Interviewer: The target is a bacterial HNH domain-containing protein, possibly just one domain of it. Its sequence is: MQCGLCQREMENLTVHHLIPKQKDGAKGPKVDICSACHRQVHALFDNARLAQELNTVEKLQEEPQMKKFLAWVRKQKPDKRIKVNR

The starting design, a 73-residue minibinder, is: SEEEEDEAELARLMPPEEEERYLANGEEAADRLLKLLPDDDDLLFNAVGILVAADDPRAKRRILVKIMRKIRR

Predicted starting complex, target first:
């Protein structure tokens, strides 16, 4: 499965609500993203900014801090925590 | 203040030239720190990702202290 933000091929994805849930999160726009991207989105941006300024995949990908993270994470192995089983 | 505490703690945990490099280039810092971390630590991977993305030196110092404490304990 391909992450909607970093585009890495992932075994598992999570659901990100592009407009953070207040009352109707299940009815709002969604994207499937890997856990690394999902955690990073919420580490960088509060819900007000997500809802007002970063409410599409394209806006998230173009945001300067997120853009730096995405360029870096694409170089990392998908699910490396799981795959390092020696 | 928390900022002063983070500065003091980071000075104890790493050489000043390394601190300066890591604050100036979060991607380089992340790549170096990933080599020191256990591969199965998702929380530490997220912390390193914050170091890559953040522009605020205060945020970078705070997350660096957390990372370095785990490495050096």
């Amino acid at each position: 499965m391909q992450c909607g933000l970093c585009q890495r091929e992932m075994e598992n994805l999570t659901v990100h609500h592009l407009i953070p849930k207040q009352k109707d999160g299940a009815k709002g726009p969604k994207v499937d993203i890997c856990s690394a991207c999902h955690r990073q989105v919420h580490a960088l941006f509060d819900n007000a900014r997500l809802a007002q300024e970063l409410n599409t995949v394209e806006k998230l990908q173009e945001e300067p801090q997120m853009k730096k993270f995405l360029a870096w994470v694409r170089k990392q192995k998908p699910d490396k925590r799981i795959k390092v089983n020696r | 203040s928390e900022e002063e505490e983070d500065e003091a703690e980071l000075a104890r945990l790493m050489p000043p030239e390394e601190e300066e490099r890591y604050l100036a280039n979060g991607e380089e810092a992340a790549d170096r720190l990933l080599k020191l971390l256990p591969d199965d630590d998702d929380l530490l991977f997220n912390a390193v990702g914050i170091l890559v993305a953040a522009d605020d030196p205060r945020a970078k110092r705070r997350i660096l202290v957390k990372i370095m404490r785990k490495i050096r304990r």

Where is the site?

Designer: It is a mostly helical surface, formed by target residues in the stretches from Ser35 to Leu44 and Gln65 to Arg81. Every statement about binding comes from a prediction of the interface, so structures and outcomes alike are computed, not measured.

Interviewer: The first trial is p.Val52His, in binder helix 4, where valine rests against target Trp72. What is the expected effect?

Designer: It is expected to diminish binding, so the start remains the running best. No reliable pose emerges. A larger, polar histidine probably suits the indole ring's surroundings less than a compact hydrocarbon does.

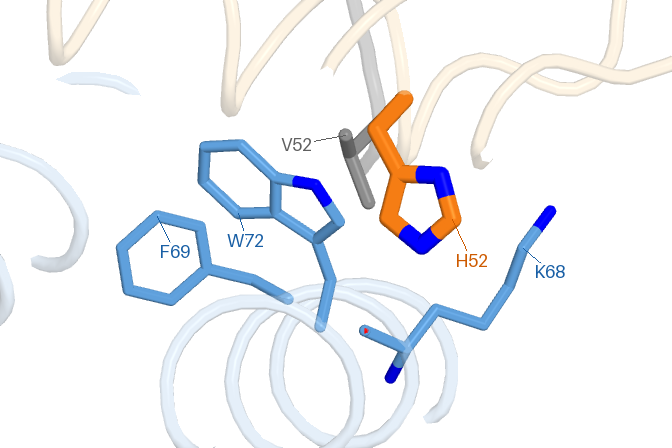
The p.Val52His mutation, with the old side chain gray, the new one orange, and target Lys68, Phe69 and Trp72 blue. Only one of the repeated predictions is pictured each time, with dashes for its possible hydrogen bonds; only those that persist from model to model count as bonds in the text.

Interviewer: In the same helix, Asp42 forms a salt bridge with target Arg81. Does p.Asp42Glu tend to improve or spoil binding?

Designer: It improves predicted binding and is carried forward. Glu42 pairs with both Arg39 and Arg81 of the target. The extra methylene seems to provide useful reach, despite a like charge nearby on target Asp79. Binder Asp39 also gains contact with target Lys83.

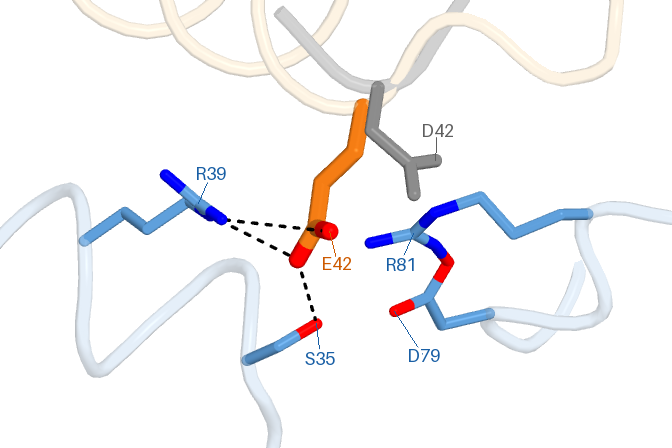
The p.Asp42Glu mutation with target Ser35, Arg39, Asp79 and Arg81.

Interviewer: Glu27, in binder helix 3, lies against target Trp72 and pairs with Lys75. Would p.Glu27Trp bind differently from the running best?

Designer: Yes, far more weakly in the prediction, so Glu27 stays. The binder cannot be placed with confidence. The salt bridge is necessarily lost, and the bulky indole may be hard to accommodate.

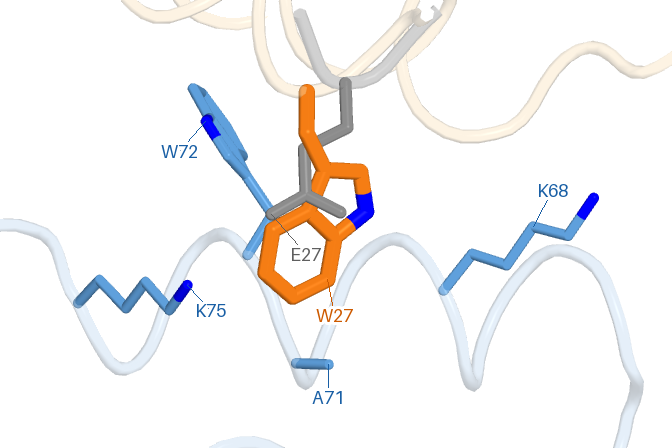
The p.Glu27Trp mutation with target Lys68, Ala71, Trp72 and Lys75.

Interviewer: What should p.Glu42Leu do, replacing the glutamate that bridges target Arg39 and Arg81?

Designer: It is expected to diminish binding greatly and is dropped. There is no dependable pose, but leucine cannot pair with arginine, which suggests that the charge matters here.

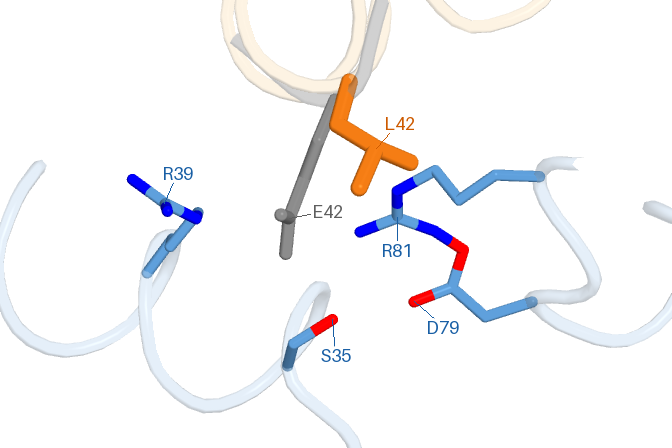
The p.Glu42Leu variant laid onto the earlier design's pose, with target Ser35, Arg39, Asp79 and Arg81.

Interviewer: In binder helix 4, Phe45 nestles among target Ala36, Trp72, Val73 and Gln76, while the Gly49 backbone hydrogen-bonds to target Gln40. Do p.Phe45Tyr and p.Gly49Glu together help or hurt?

Designer: They hurt predicted binding, and neither is kept. The binder adopts another pose, with Tyr45 hydrogen-bonding to target His38 and touching His42. Binder Glu49 pairs with target Arg39 and bonds to the Val84 backbone. The original arrangement may not accommodate the added polar groups, though neither mutation can be blamed alone.

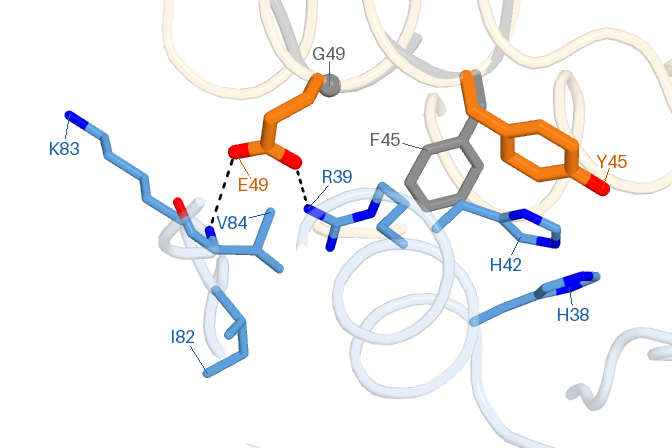
The p.Phe45Tyr and p.Gly49Glu mutations, with the old binder laid onto the new pose, beside target His38, Arg39, His42, Ile82, Lys83 and Val84.

Interviewer: Ile50, also in helix 4, touches target Ala43. Would p.Ile50His make a difference?

Designer: Essentially none is predicted, so the running best stands. His50 makes a backbone hydrogen bond with target Gln40, while binder Gly49 loses its own and binder Asp39 leaves target Lys83. The gains and losses may cancel.

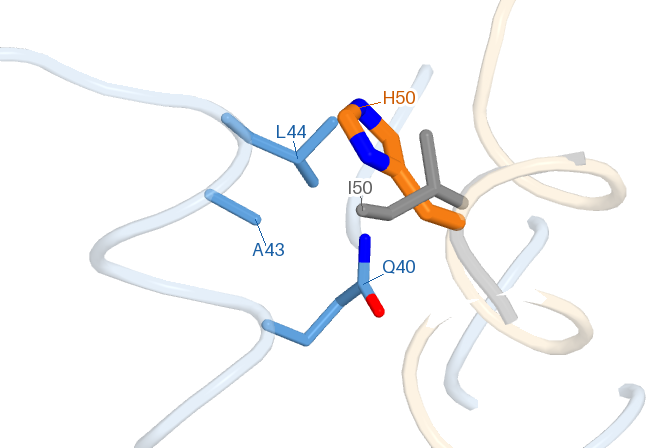
The p.Ile50His mutation with target Gln40, Ala43 and Leu44.

Interviewer: What is expected from p.Leu43Glu with p.Ile50Thr? On that helix, Leu43 only grazes target Arg39, and Ile50 still meets target Ala43.

Designer: The pair is expected to enhance binding, and both are kept. Thr50 hydrogen-bonds to target Gln40, while Glu43 finds no lasting partner. Binder Ala54 gains a backbone bond with target Lys68, and binder Gly49 loses its bond to Gln40. Threonine's hydroxyl plausibly suits the glutamine amide, but the mutations' contributions cannot be separated.

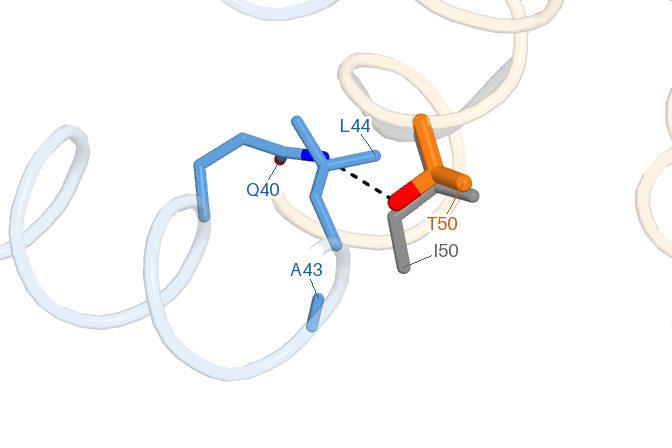
The p.Ile50Thr mutation with target Gln40, Ala43 and Leu44.

Interviewer: Ile63, in binder helix 5, has no stable contact with the target. Does p.Ile63Ala improve or spoil anything?

Designer: It improves modelled binding and joins the running best. Ala63 has no stable contact either, so its own interactions offer no explanation. Elsewhere, binder Glu42 gains a hydrogen bond to target Ser35. Binder Ala53 trades target Gln65 for Phe69 and takes over from its neighbour Ala54 in bonding to target Lys68. Perhaps the helices settle differently.

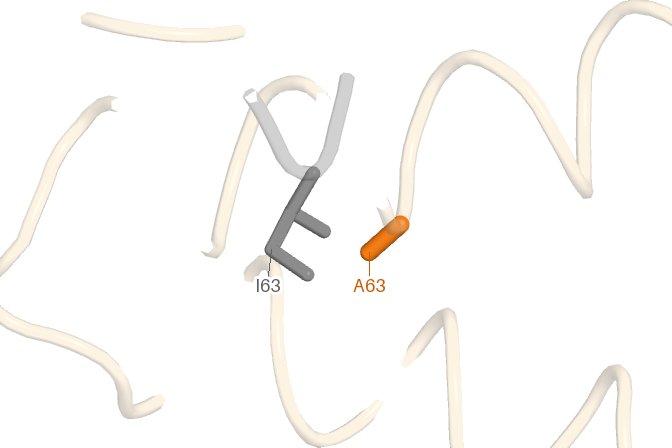
The p.Ile63Ala mutation, with no target residue near enough to draw.

Interviewer: Binder Glu42 now engages target Ser35 and Arg39, and Thr50 bonds to target Gln40. Would p.Glu42Asp plus p.Thr50Ser change binding?

Designer: Yes, it is predicted to be far weaker, and both are discarded. Asp42 keeps the Arg39 salt bridge and Ser50 keeps the Gln40 bond, but the Ser35 bond disappears. Shorter reach, the loss of threonine's methyl group, or both could be responsible.

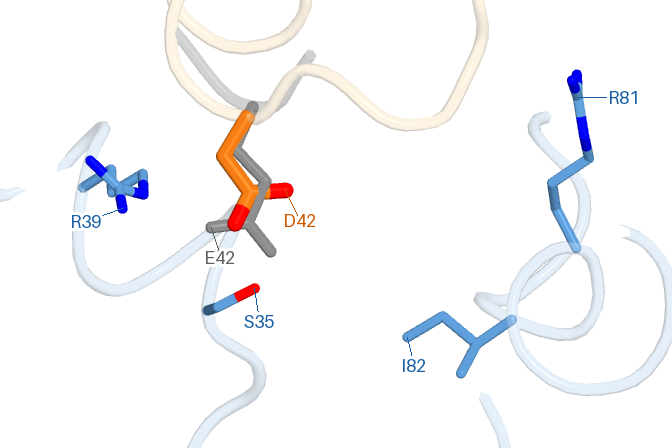
The p.Glu42Asp mutation with target Ser35, Arg39, Arg81 and Ile82.

Interviewer: What is the expected effect of p.Phe45Ile, replacing the ring among target Ala36, Trp72, Val73 and Gln76?

Designer: A large predicted loss of binding, so Phe45 stays. Ile45 merely brushes Trp72, although binder Asp39 picks up target Arg81. Hydrophobicity alone appears insufficient, since a short, branched chain cannot fill the same space as a flat ring.

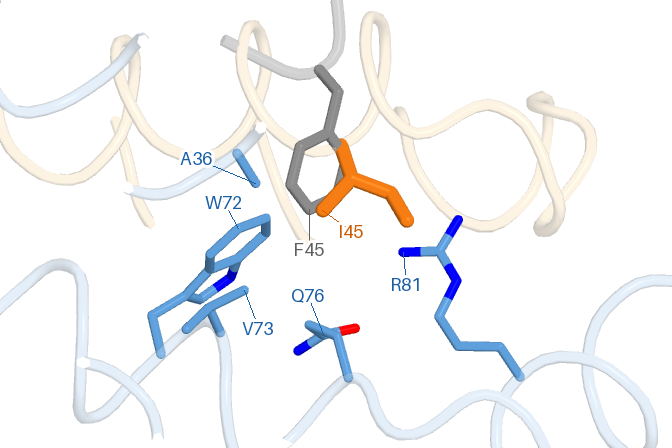
The p.Phe45Ile mutation with target Ala36, Trp72, Val73, Gln76 and Arg81.

Interviewer: Ala30 and Leu34, in binder helix 3, both lean on target Trp72. Do p.Ala30Val and p.Leu34Trp together improve or spoil binding?

Designer: They spoil it badly in the prediction and are left behind. Trp34 touches target Trp72 and Arg81 and hydrogen-bonds to Gln76, but Val30 hardly meets Trp72. The combined bulk may disturb a close fit, even while adding contacts.

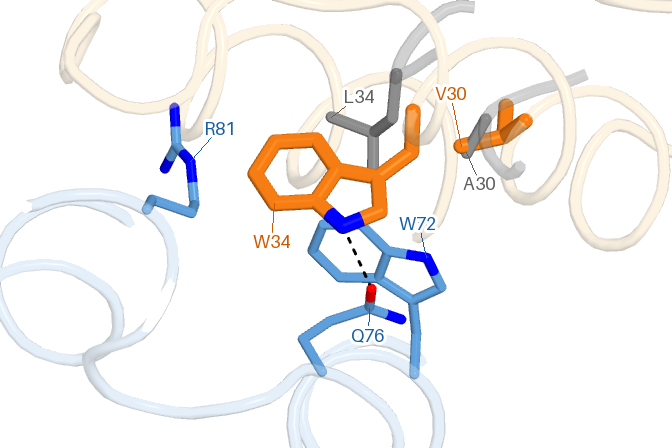
The p.Leu34Trp and p.Ala30Val mutations with target Trp72, Gln76 and Arg81.

Interviewer: Binder Gly49 makes only glancing contact with target Gln40, Phe69 and Trp72. Would p.Gly49Phe bind any differently?

Designer: Yes, far more weakly as modelled, so glycine is retained. No convincing pose results. Having no side chain probably lets helix 4 approach the target closely, leaving little room for a ring.

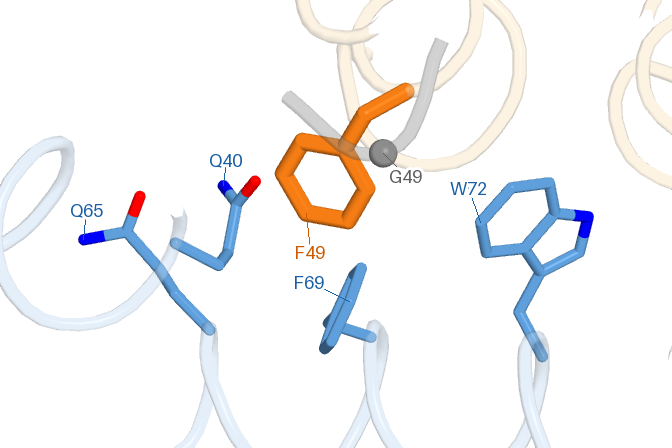
The p.Gly49Phe mutation with target Gln40, Gln65, Phe69 and Trp72.

Interviewer: This trial combines p.Phe45Gln, in the pocket beside target Trp72, with p.Asp56Leu, at a binder loop residue that skims target Gln65. What is expected?

Designer: Binding is expected to fall sharply, and neither is adopted. The pose is too uncertain to interpret. Losing the aromatic ring is a plausible cause, given the isoleucine result, but the loop mutation may contribute.

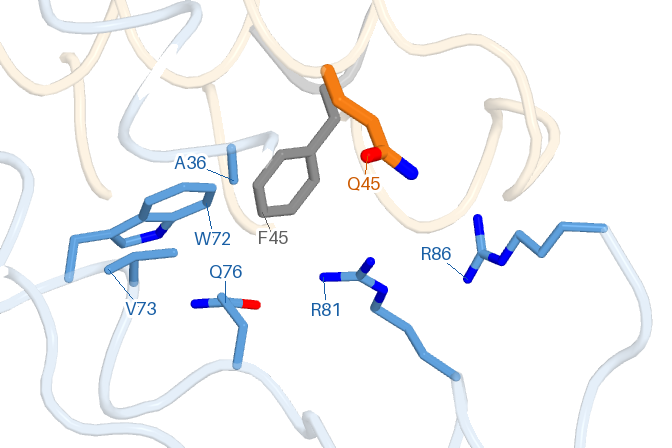
The p.Phe45Gln mutation with target Ala36, Trp72, Val73, Gln76, Arg81 and Arg86.

Interviewer: Does p.Glu27Leu help or hurt, where glutamate meets target Trp72 and Lys75?

Designer: It seems to do neither in the prediction, and the running best keeps Glu27. Leu27 still lies against Trp72, though the salt bridge goes, as does binder Asp31's hydrogen bond to Trp72. The charge therefore looks dispensable, which points to size or shape as tryptophan's problem here.

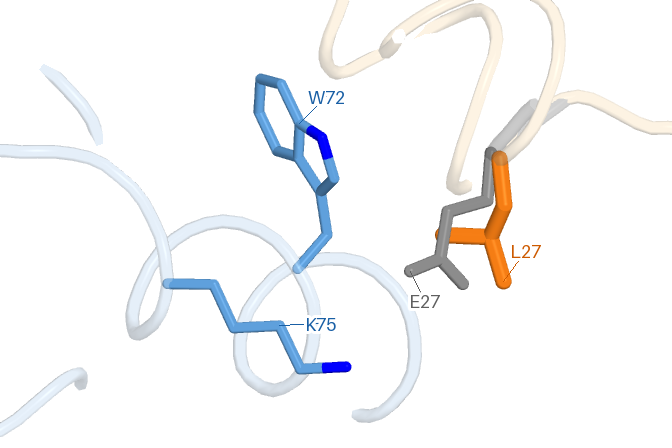
The p.Glu27Leu mutation with target Trp72 and Lys75.

Interviewer: Ala59, in binder helix 5, has no persistent target contact. Would p.Ala59Lys bind differently from the running best?

Designer: Yes, it is predicted to bind more strongly, and it is kept. Lys59 hydrogen-bonds to the backbone of target Leu44, while binder Asn46 and Thr50 gain backbone-mediated bonds with target Gln40. Lysine's long chain probably delivers its amine to a carbonyl beyond alanine's reach, steadying this edge.

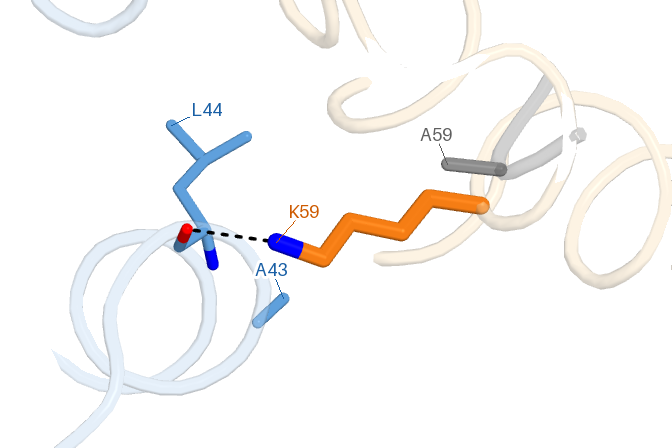
The p.Ala59Lys mutation with target Ala43 and Leu44.

Interviewer: What should p.Phe45Val do, with the ring still contacting target Ala36, Trp72, Val73 and Gln76?

Designer: It is expected to diminish binding greatly and is not kept. Val45 makes no sustained contact, and binder Asn46 loses its hydrogen bonds with target Gln40. An underfilled pocket may loosen the neighbouring interface too.

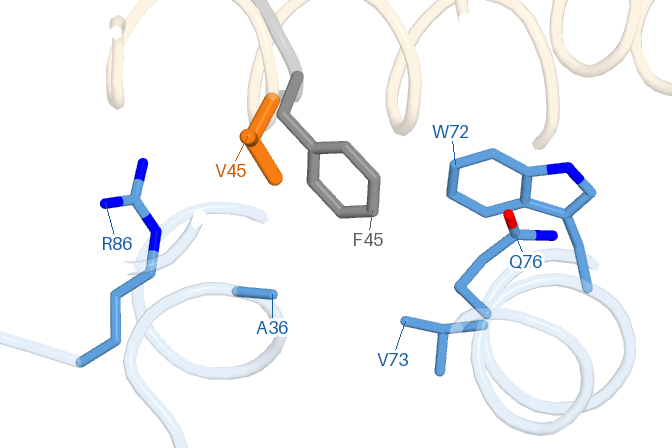
The p.Phe45Val mutation with target Ala36, Trp72, Val73, Gln76 and Arg86.

Interviewer: Which design is best overall?

Designer: The one carrying p.Asp42Glu, p.Leu43Glu, p.Ile50Thr, p.Ala59Lys and p.Ile63Ala. Its predicted binding ranks far above the start's, with a confidently modelled interface. Its sequence is: SEEEEDEAELARLMPPEEEERYLANGEEAADRLLKLLPDDDEELFNAVGTLVAADDPRKKRRALVKIMRKIRR

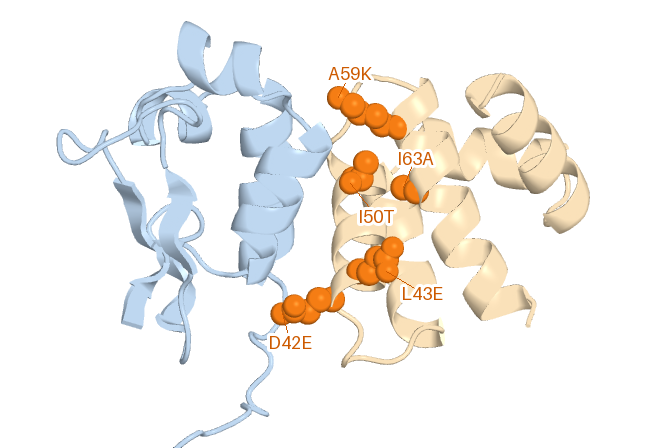
The whole final complex, with the target pale blue, the binder pale orange, and side chains that differ from the start as orange spheres.

Interviewer: What does this target want from a binder?

Designer: The predictions favor a snug, largely nonpolar enclosure for target Trp72, built from binder Ala30, Leu34, Phe45, Val48 and Val52, with glutamate or leucine at 27. Phenylalanine at 45 outranks every replacement tried.

Around that core, they favor polar groups with enough reach: Glu42 for target Ser35 and Arg39, Asn46 and Thr50 for target Gln40, and Lys59 for the target's Leu44 backbone. Binder Asp55 pairs with target Lys68, though no trial tests it, and alanine at 63 seems to help indirectly.

They disfavor smaller aliphatic residues at 45, leucine in place of the acid at 42, histidine at 52, and added bulk at 27, at 49, or at 30 and 34 together.